Let's begin with a phenylalanine. It sits on a strand of our target, a phage tail terminator family protein from Eubacteriales, and offers its ring to a site made mostly of strands, with charged residues close by.

Here is the target: MYSQIMDSVIGKLNVIFPDKKIVSGQIEEGEKESCLEAGISQVSEKCVNGNRYCCSIGLFVNYHPMDTEESCQDQYHVLELLMEHLEFVSMENGMSMGCVSRNGKFENGKLIFQAEYQMFFLKNKGEDVSMEDIRLK

And here is our starting minibinder, 65 residues long: MTRKEERRKFYYKALKDQAETSDEDEELEEFYQMLLDTLPMDEEGKRELKEIYEYFLKELRKRNQ

Structure prediction before any mutation:
Amino acid sequence: MYSQIMDSVIGKLNVIFPDKKIVSGQIEEGEKESCLEAGISQVSEKCVNGNRYCCSIGLFVNYHPMDTEESCQDQYHVLELLMEHLEFVSMENGMSMGCVSRNGKFENGKLIFQAEYQMFFLKNKGEDVSMEDIRLK
Amino acid sequence: MTRKEERRKFYYKALKDQAETSDEDEELEEFYQMLLDTLPMDEEGKRELKEIYEYFLKELRKRNQ
Repeated sequence: MYSQIMDSVIGKLNVIFPDKKIVSGQIEEGEKESCLEAGISQVSEKCVNGNRYCCSIGLFVNYHPMDTEESCQDQYHVLELLMEHLEFVSMENGMSMGCVSRNGKFENGKLIFQAEYQMFFLKNKGEDVSMEDIRLK
Repeated sequence: MTRKEERRKFYYKALKDQAETSDEDEELEEFYQMLLDTLPMDEEGKRELKEIYEYFLKELRKRNQ
């Protein structure tokens, strides 16, 4: 589940930023190219009612601009695209998550973007038999 | 996929699953209200969520006839 979320986030970032390097692991020390680093920062799950659950997922996307020179315009532009295009994330299995909060801040020459998502899903309970289909209540 | 299509997919899936597991109108209404209270939405988003909610409320009422 969580690897599928990261695959979808990375896929979406590649569409948004086709010319940027996307990293989902360790960044090599002394990296000279600008990059976007992405990862899951926290996960929690709670029962909403019965067998329905809400997963809360914290995501970070950090923009490491070119080491030589950059403008605030570049970082502002990246932030605008992250704010616009990461509001929802859809996965190939038909699940999707929606953002409940997003923020960006600028520290040490880097853009730090953070988002919290909710994803709703059902955990199976005893099967209720029907003639043509199965319905969960 | 566009932002609007993604938003619709998220709202639709959430409300569909709630409607299919709800026995009473109030259960679906409470979930709809929770989405309104929790998710950041503009007026277009609120309108779209309401449309999907009303569709599944109608389907729930048909099922309970």

Every structure and outcome you will hear about comes from computation, not experiment. The binder's first helix lies across the target's F88 and the stretch from S96 to G98, while its second helix covers target F120. Each round alters the best design so far, the incumbent, so substitutions always belong to the binder.

Round one is E6L+T38N. In helix 1, E6 forms a salt bridge with target K12 and leans on F88; in helix 2, T38 grazes target V100 and Q118. By the model's reckoning, this variant is a weaker binder than the incumbent. It cannot be placed reliably, so we have no new contacts to inspect. The missing salt bridge is a suspect, but either substitution could be responsible.

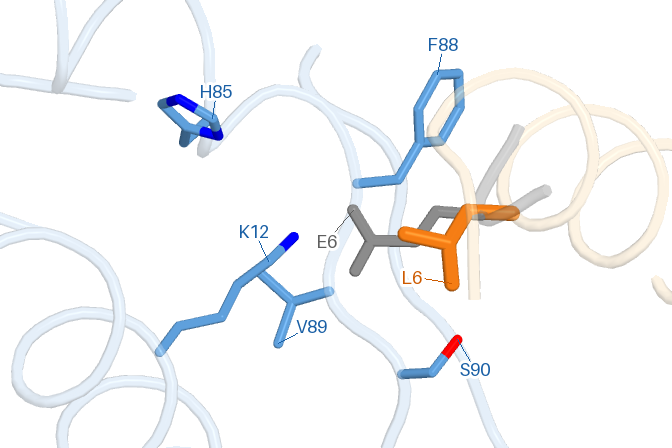
Here is E6L, with the old side chain gray, the new one orange, and target residues including K12 and F88 blue. In every panel, a dashed line is a polar contact in that particular model; the discussion ignores those that don't recur across predictions.

Round two, R7N, changes a helix 1 arginine that rests against target F88. With R7N, the binder's predicted hold on the target loosens sharply. No dependable pose emerges. Asparagine may be too short and polar to cover the ring as arginine's hydrocarbon stem can.

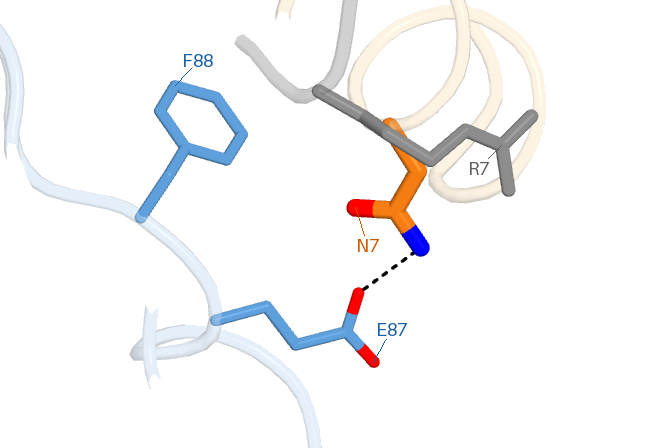
R7N appears beside target E87 and F88.

Round three replaces that same neighbour of target F88 with tyrosine. Once R7Y is in the sequence, affinity is expected to be lower. The placement is again uncertain, but bulk alone apparently does not suffice, and a rigid ring may fit poorly here.

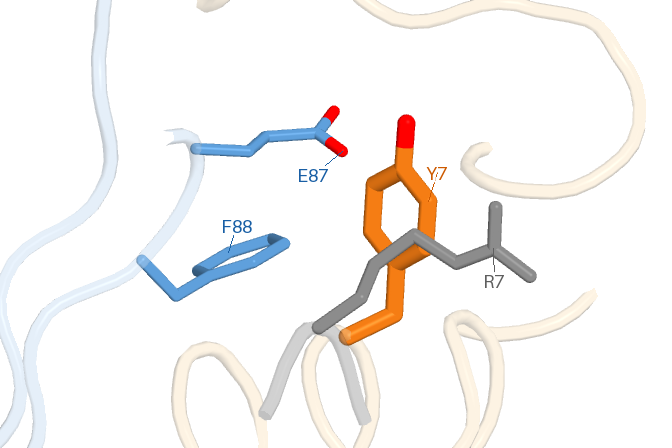
R7Y is drawn with target E87 and F88.

Round four takes us to helix 3 with R63Y, where the arginine sits near another positive charge, target K137. Incorporating R63Y is predicted to leave affinity essentially unaltered. The tyrosine removes the like-charge pairing and meets target I134, yet this peripheral spot seems to count for little. We keep the starting design.

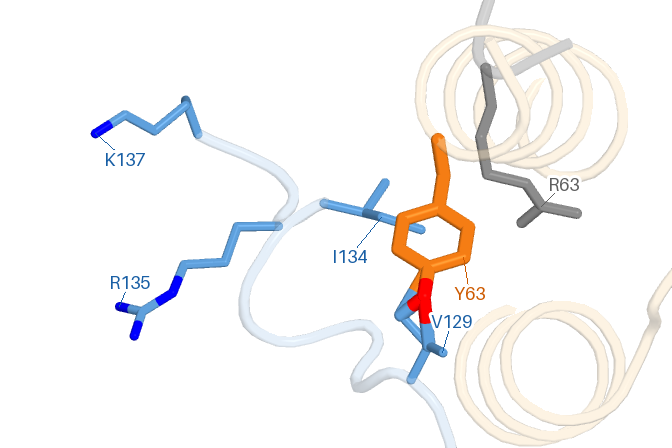
We see R63Y with target V129, I134, R135 and K137.

Round five is K9Q, at a helix 1 lysine lying against target S90 and G94. By the model's reckoning, the variant is about as good a binder as the incumbent, which stays. Glutamine only brushes those residues, suggesting that the lysine's contacts contribute little.

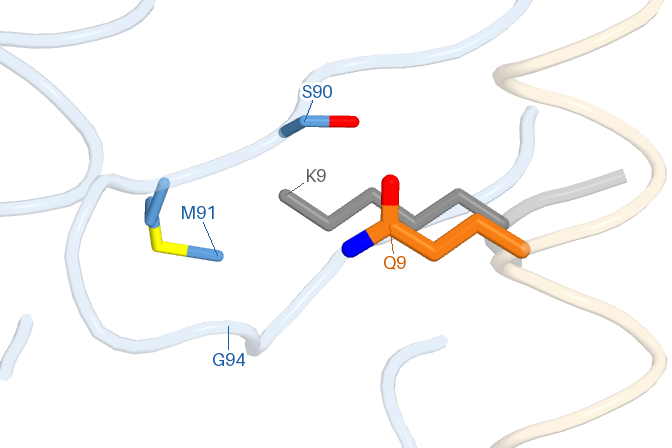
K9Q is shown near target S90, M91 and G94.

Round six, K9T+F10T, changes that lysine along with F10, whose ring nestles among target F88, S96, M97, G98 and F120. With this pair, the modelled hold loosens greatly, and no trustworthy pose remains. I suspect threonine cannot fill the space the ring leaves, although neither substitution is tested alone.

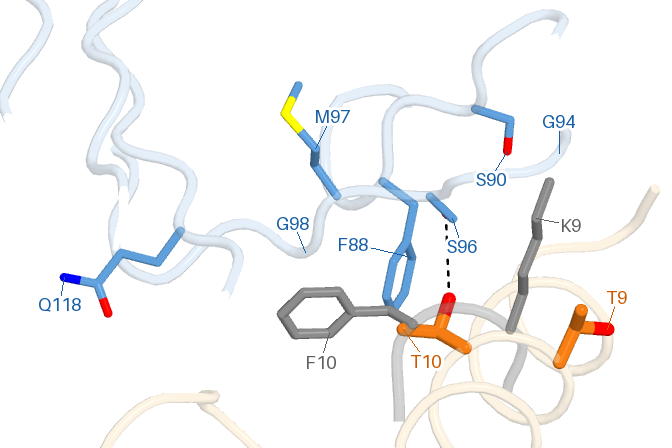
K9T+F10T appears among target residues including F88, S96, M97 and G98.

Round seven is L39H, in the loop after helix 2, where leucine makes only glancing contact with target C99, V100 and Q118. Once L39H is in the sequence, predicted affinity is much higher. Histidine settles against target G98 and V100 and hydrogen-bonds to Q118 and the backbone of C99. Elsewhere, binder F10 gains contact with target Q118, binder Y11 with F88, and binder T21 with R52. A flat ring bearing polar nitrogens probably suits a strand surface that offers both packing and hydrogen-bond partners. This becomes the incumbent.

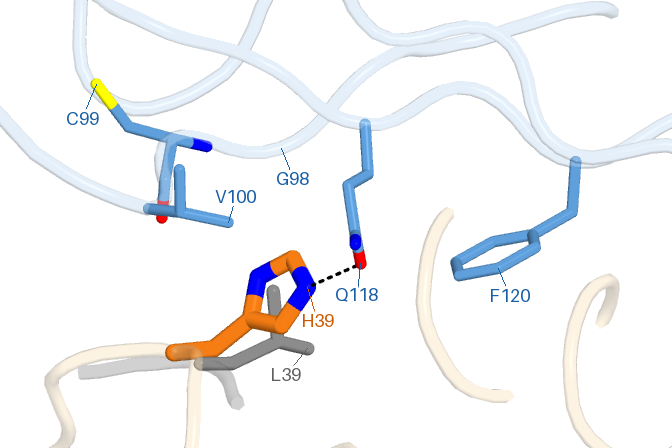
Here is L39H with target G98, C99, V100, Q118 and F120.

Round eight moves next door with T38I, where threonine skims target V100 and Q118. Incorporating T38I is expected to reduce affinity. Isoleucine does press on V100, but target R52 loses both its backbone hydrogen bond with binder A14 and its contact with binder F31. The local gain may come at the cost of shifting the binder.

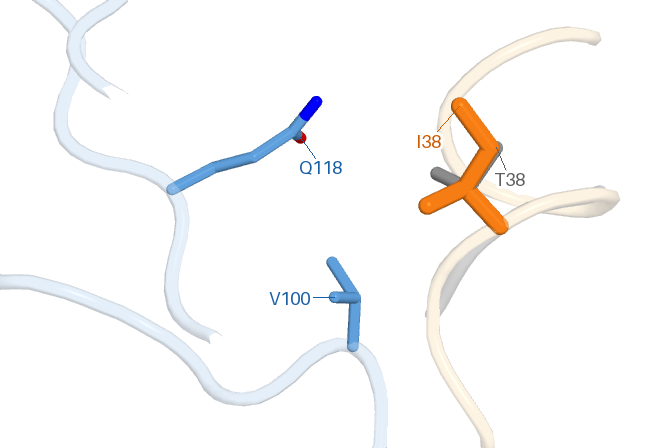
T38I is drawn beside target V100 and Q118.

Round nine reverses charges with E6R+E27R. E6 pairs with target K12 and touches F88, while E27, in helix 2, just reaches target N49. By the model's reckoning, this variant binds more weakly than the incumbent. R6 keeps F88 but puts a positive charge beside K12. Binder R27 and Q18 engage target N49, and binder F31 meets V48, while helix 1 gives up contacts with target G94, Q118 and L122. Repulsion from K12 is a plausible cause, though we cannot separate the substitutions.

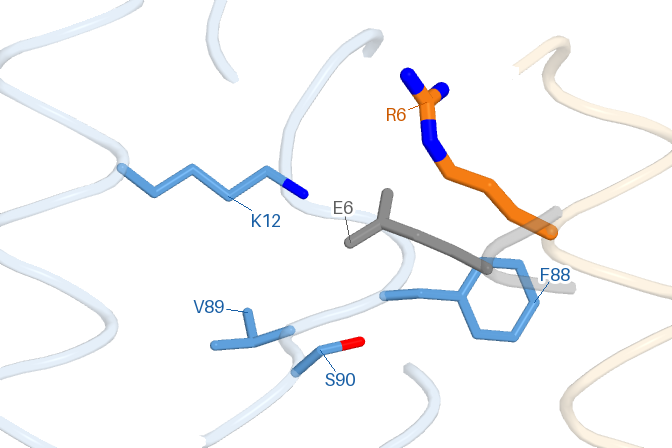
We see E6R with target K12, F88, V89 and S90.

Round ten, R7I, returns to the arginine lying on target F88. With R7I, the computed hold is about unchanged. Isoleucine still covers the ring, and binder K9 picks up target S90 and S96. Although asparagine and tyrosine were tried on an earlier incumbent, together these results suggest that position 7 needs aliphatic surface more than charge. The arginine stays.

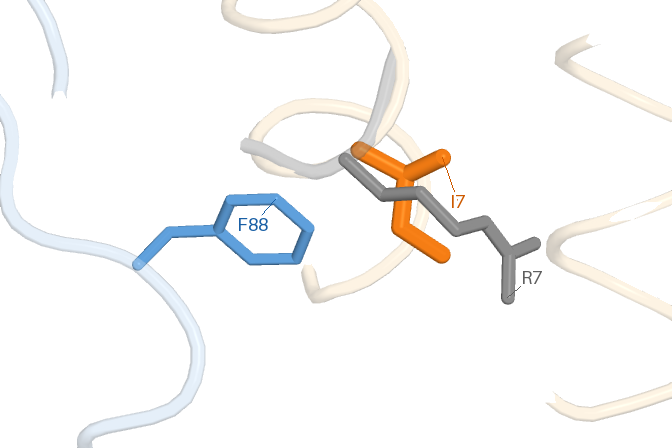
R7I is shown next to target F88.

Round eleven is K9I+F10Y. At this point K9 touches target G94, and F10 sits among target F88, S96 through G98, Q118 and F120. Once the pair is in the sequence, affinity is predicted to be higher. Y10 keeps most of that packing and hydrogen-bonds to the backbone of Q118, while I9 scarcely reaches target S96. Binder H39 loses its hydrogen bonds to C99 and Q118. The tyrosine hydroxyl may help anchor the ring, but the credit belongs to the pair, and both join L39H in the incumbent.

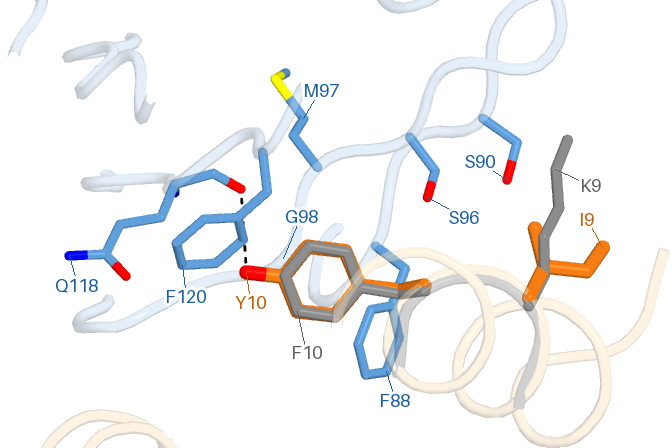
K9I+F10Y appears with target residues including F88, S96, Q118 and F120.

Round twelve is A14F+L35G. A14 in helix 1 and L35 in helix 2 both contact target F120, and A14 also has a backbone hydrogen bond with target R52. Incorporating the pair is expected to reduce affinity steeply. F14 touches F120, but G35 makes no lasting contact. Binder Y10 lets go of F120, H39 leaves target V100, and T21 trades its packing against R52 for target L122. Crowding at 14, a cavity at 35 or a helix destabilized by glycine could each contribute.

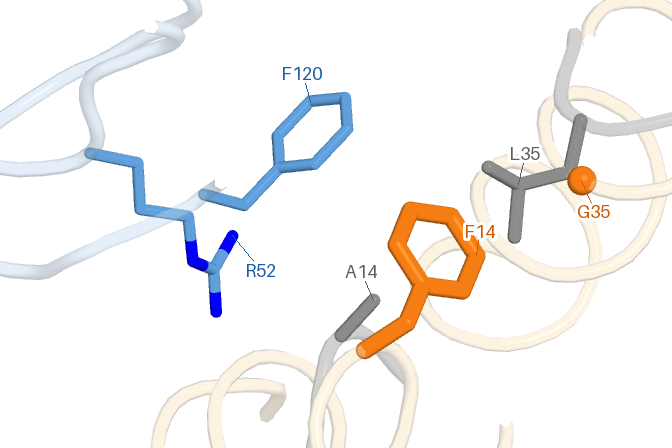
Here is A14F+L35G with target R52 and F120.

Round thirteen tries E6L alone, replacing the glutamate that engages target K12 and F88. By the model's reckoning, the E6L variant is a weaker binder than the incumbent. Leucine retains F88 but cannot form the salt bridge, and binder D17 and F31 lose target L122 and R52, respectively. Every variant lacking this glutamate fares worse, which argues that its negative charge matters.

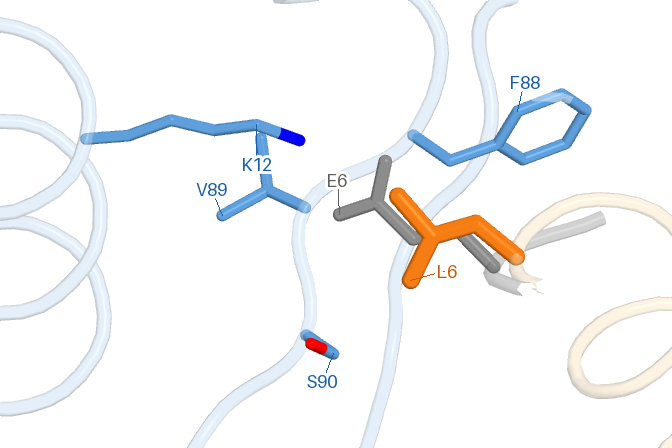
E6L is drawn with target K12, F88, V89 and S90.

Round fourteen, Q18N, shortens a helix 1 glutamine that lies against target R52 and hydrogen-bonds to it. With Q18N, the predicted hold tightens. Asparagine only grazes R52, and binder F31 loses that residue too. However, binder K13 now meets target G94 and M95 and hydrogen-bonds to the backbone of F120. The local contacts don't explain the gain; perhaps the shorter side chain lets the helix reseat. We carry Q18N forward.

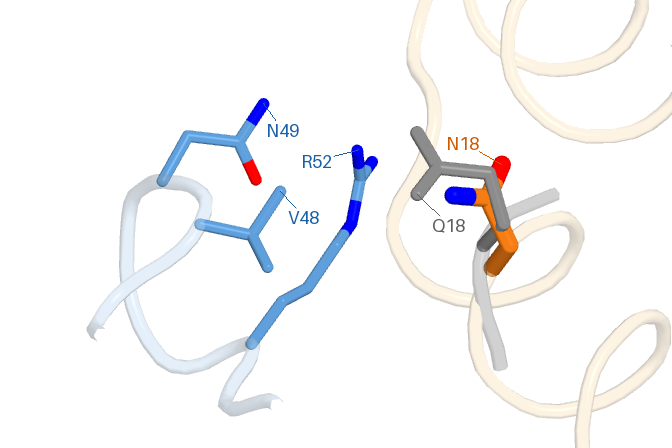
We see Q18N beside target V48, N49 and R52.

Round fifteen is M34S, at a helix 2 methionine resting on target F120. Once M34S is in the sequence, computed affinity is much the same. Serine has no consistent partner on the target, so this contact looks dispensable, perhaps because other binder residues still cover F120. The incumbent stands.

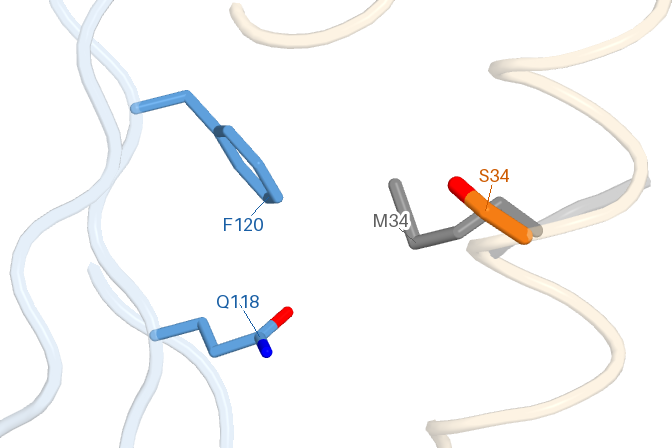
M34S is shown with target Q118 and F120.

Round sixteen is R3Q+Y11G, both in helix 1. R3 forms a salt bridge with target E87, and Y11 leans on target F88. Incorporating the pair is predicted to reduce affinity severely, and the binder finds no convincing position. Losing the charge pair, losing the ring and putting glycine in a helix are all possible causes.

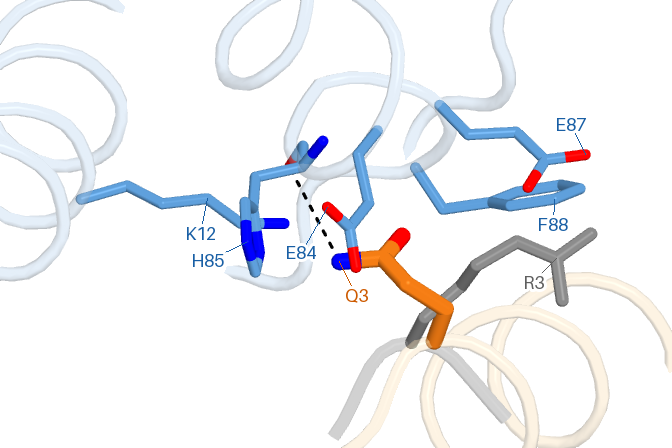
R3Q appears with target residues including E84, E87 and F88.

So our best design carries K9I+F10Y+Q18N+L39H. It is predicted to bind far better than the start, and its interface is modelled with confidence.

Here is its sequence: MTRKEERRIYYYKALKDNAETSDEDEELEEFYQMLLDTHPMDEEGKRELKEIYEYFLKELRKRNQ

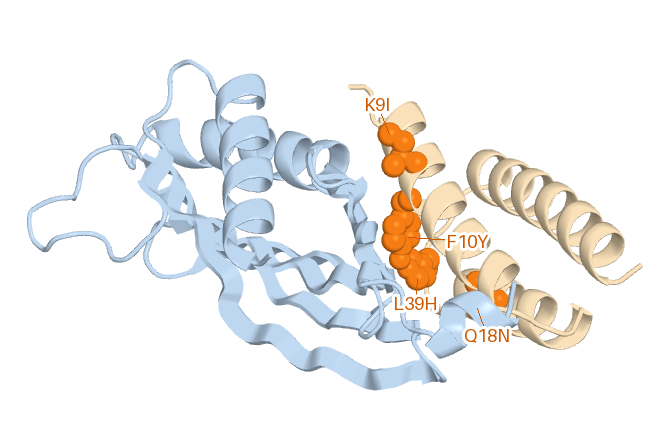
In the whole final complex, the target is pale blue, the binder pale orange, and side chains that differ from the start are orange spheres.

What, then, does this target want? The predictions favor an aromatic residue at binder position 10, between target F88 and F120, with tyrosine adding a bond to the backbone of Q118. Around F88, they favor aliphatic surface at 7 and a glutamate at 6 facing target K12; the best design also keeps Y11 on that ring and R3 opposite target E87. They strongly prefer histidine to leucine at 39, beside target V100, and prefer asparagine to glutamine at 18, in a pose where binder K13 reaches the target's backbone and T21 and S22 hydrogen-bond to target R52. Over F120, they favor keeping a small residue at 14 together with a hydrophobic one at 35. Positions 9, 34 and 63 look more forgiving.

The predictions argue against losing the negative charge at 6, against asparagine or tyrosine at 7, and against isoleucine at 38. On the evidence of paired substitutions only, they also warn against shrinking the ring at 10 or putting glycine where these helices meet the target.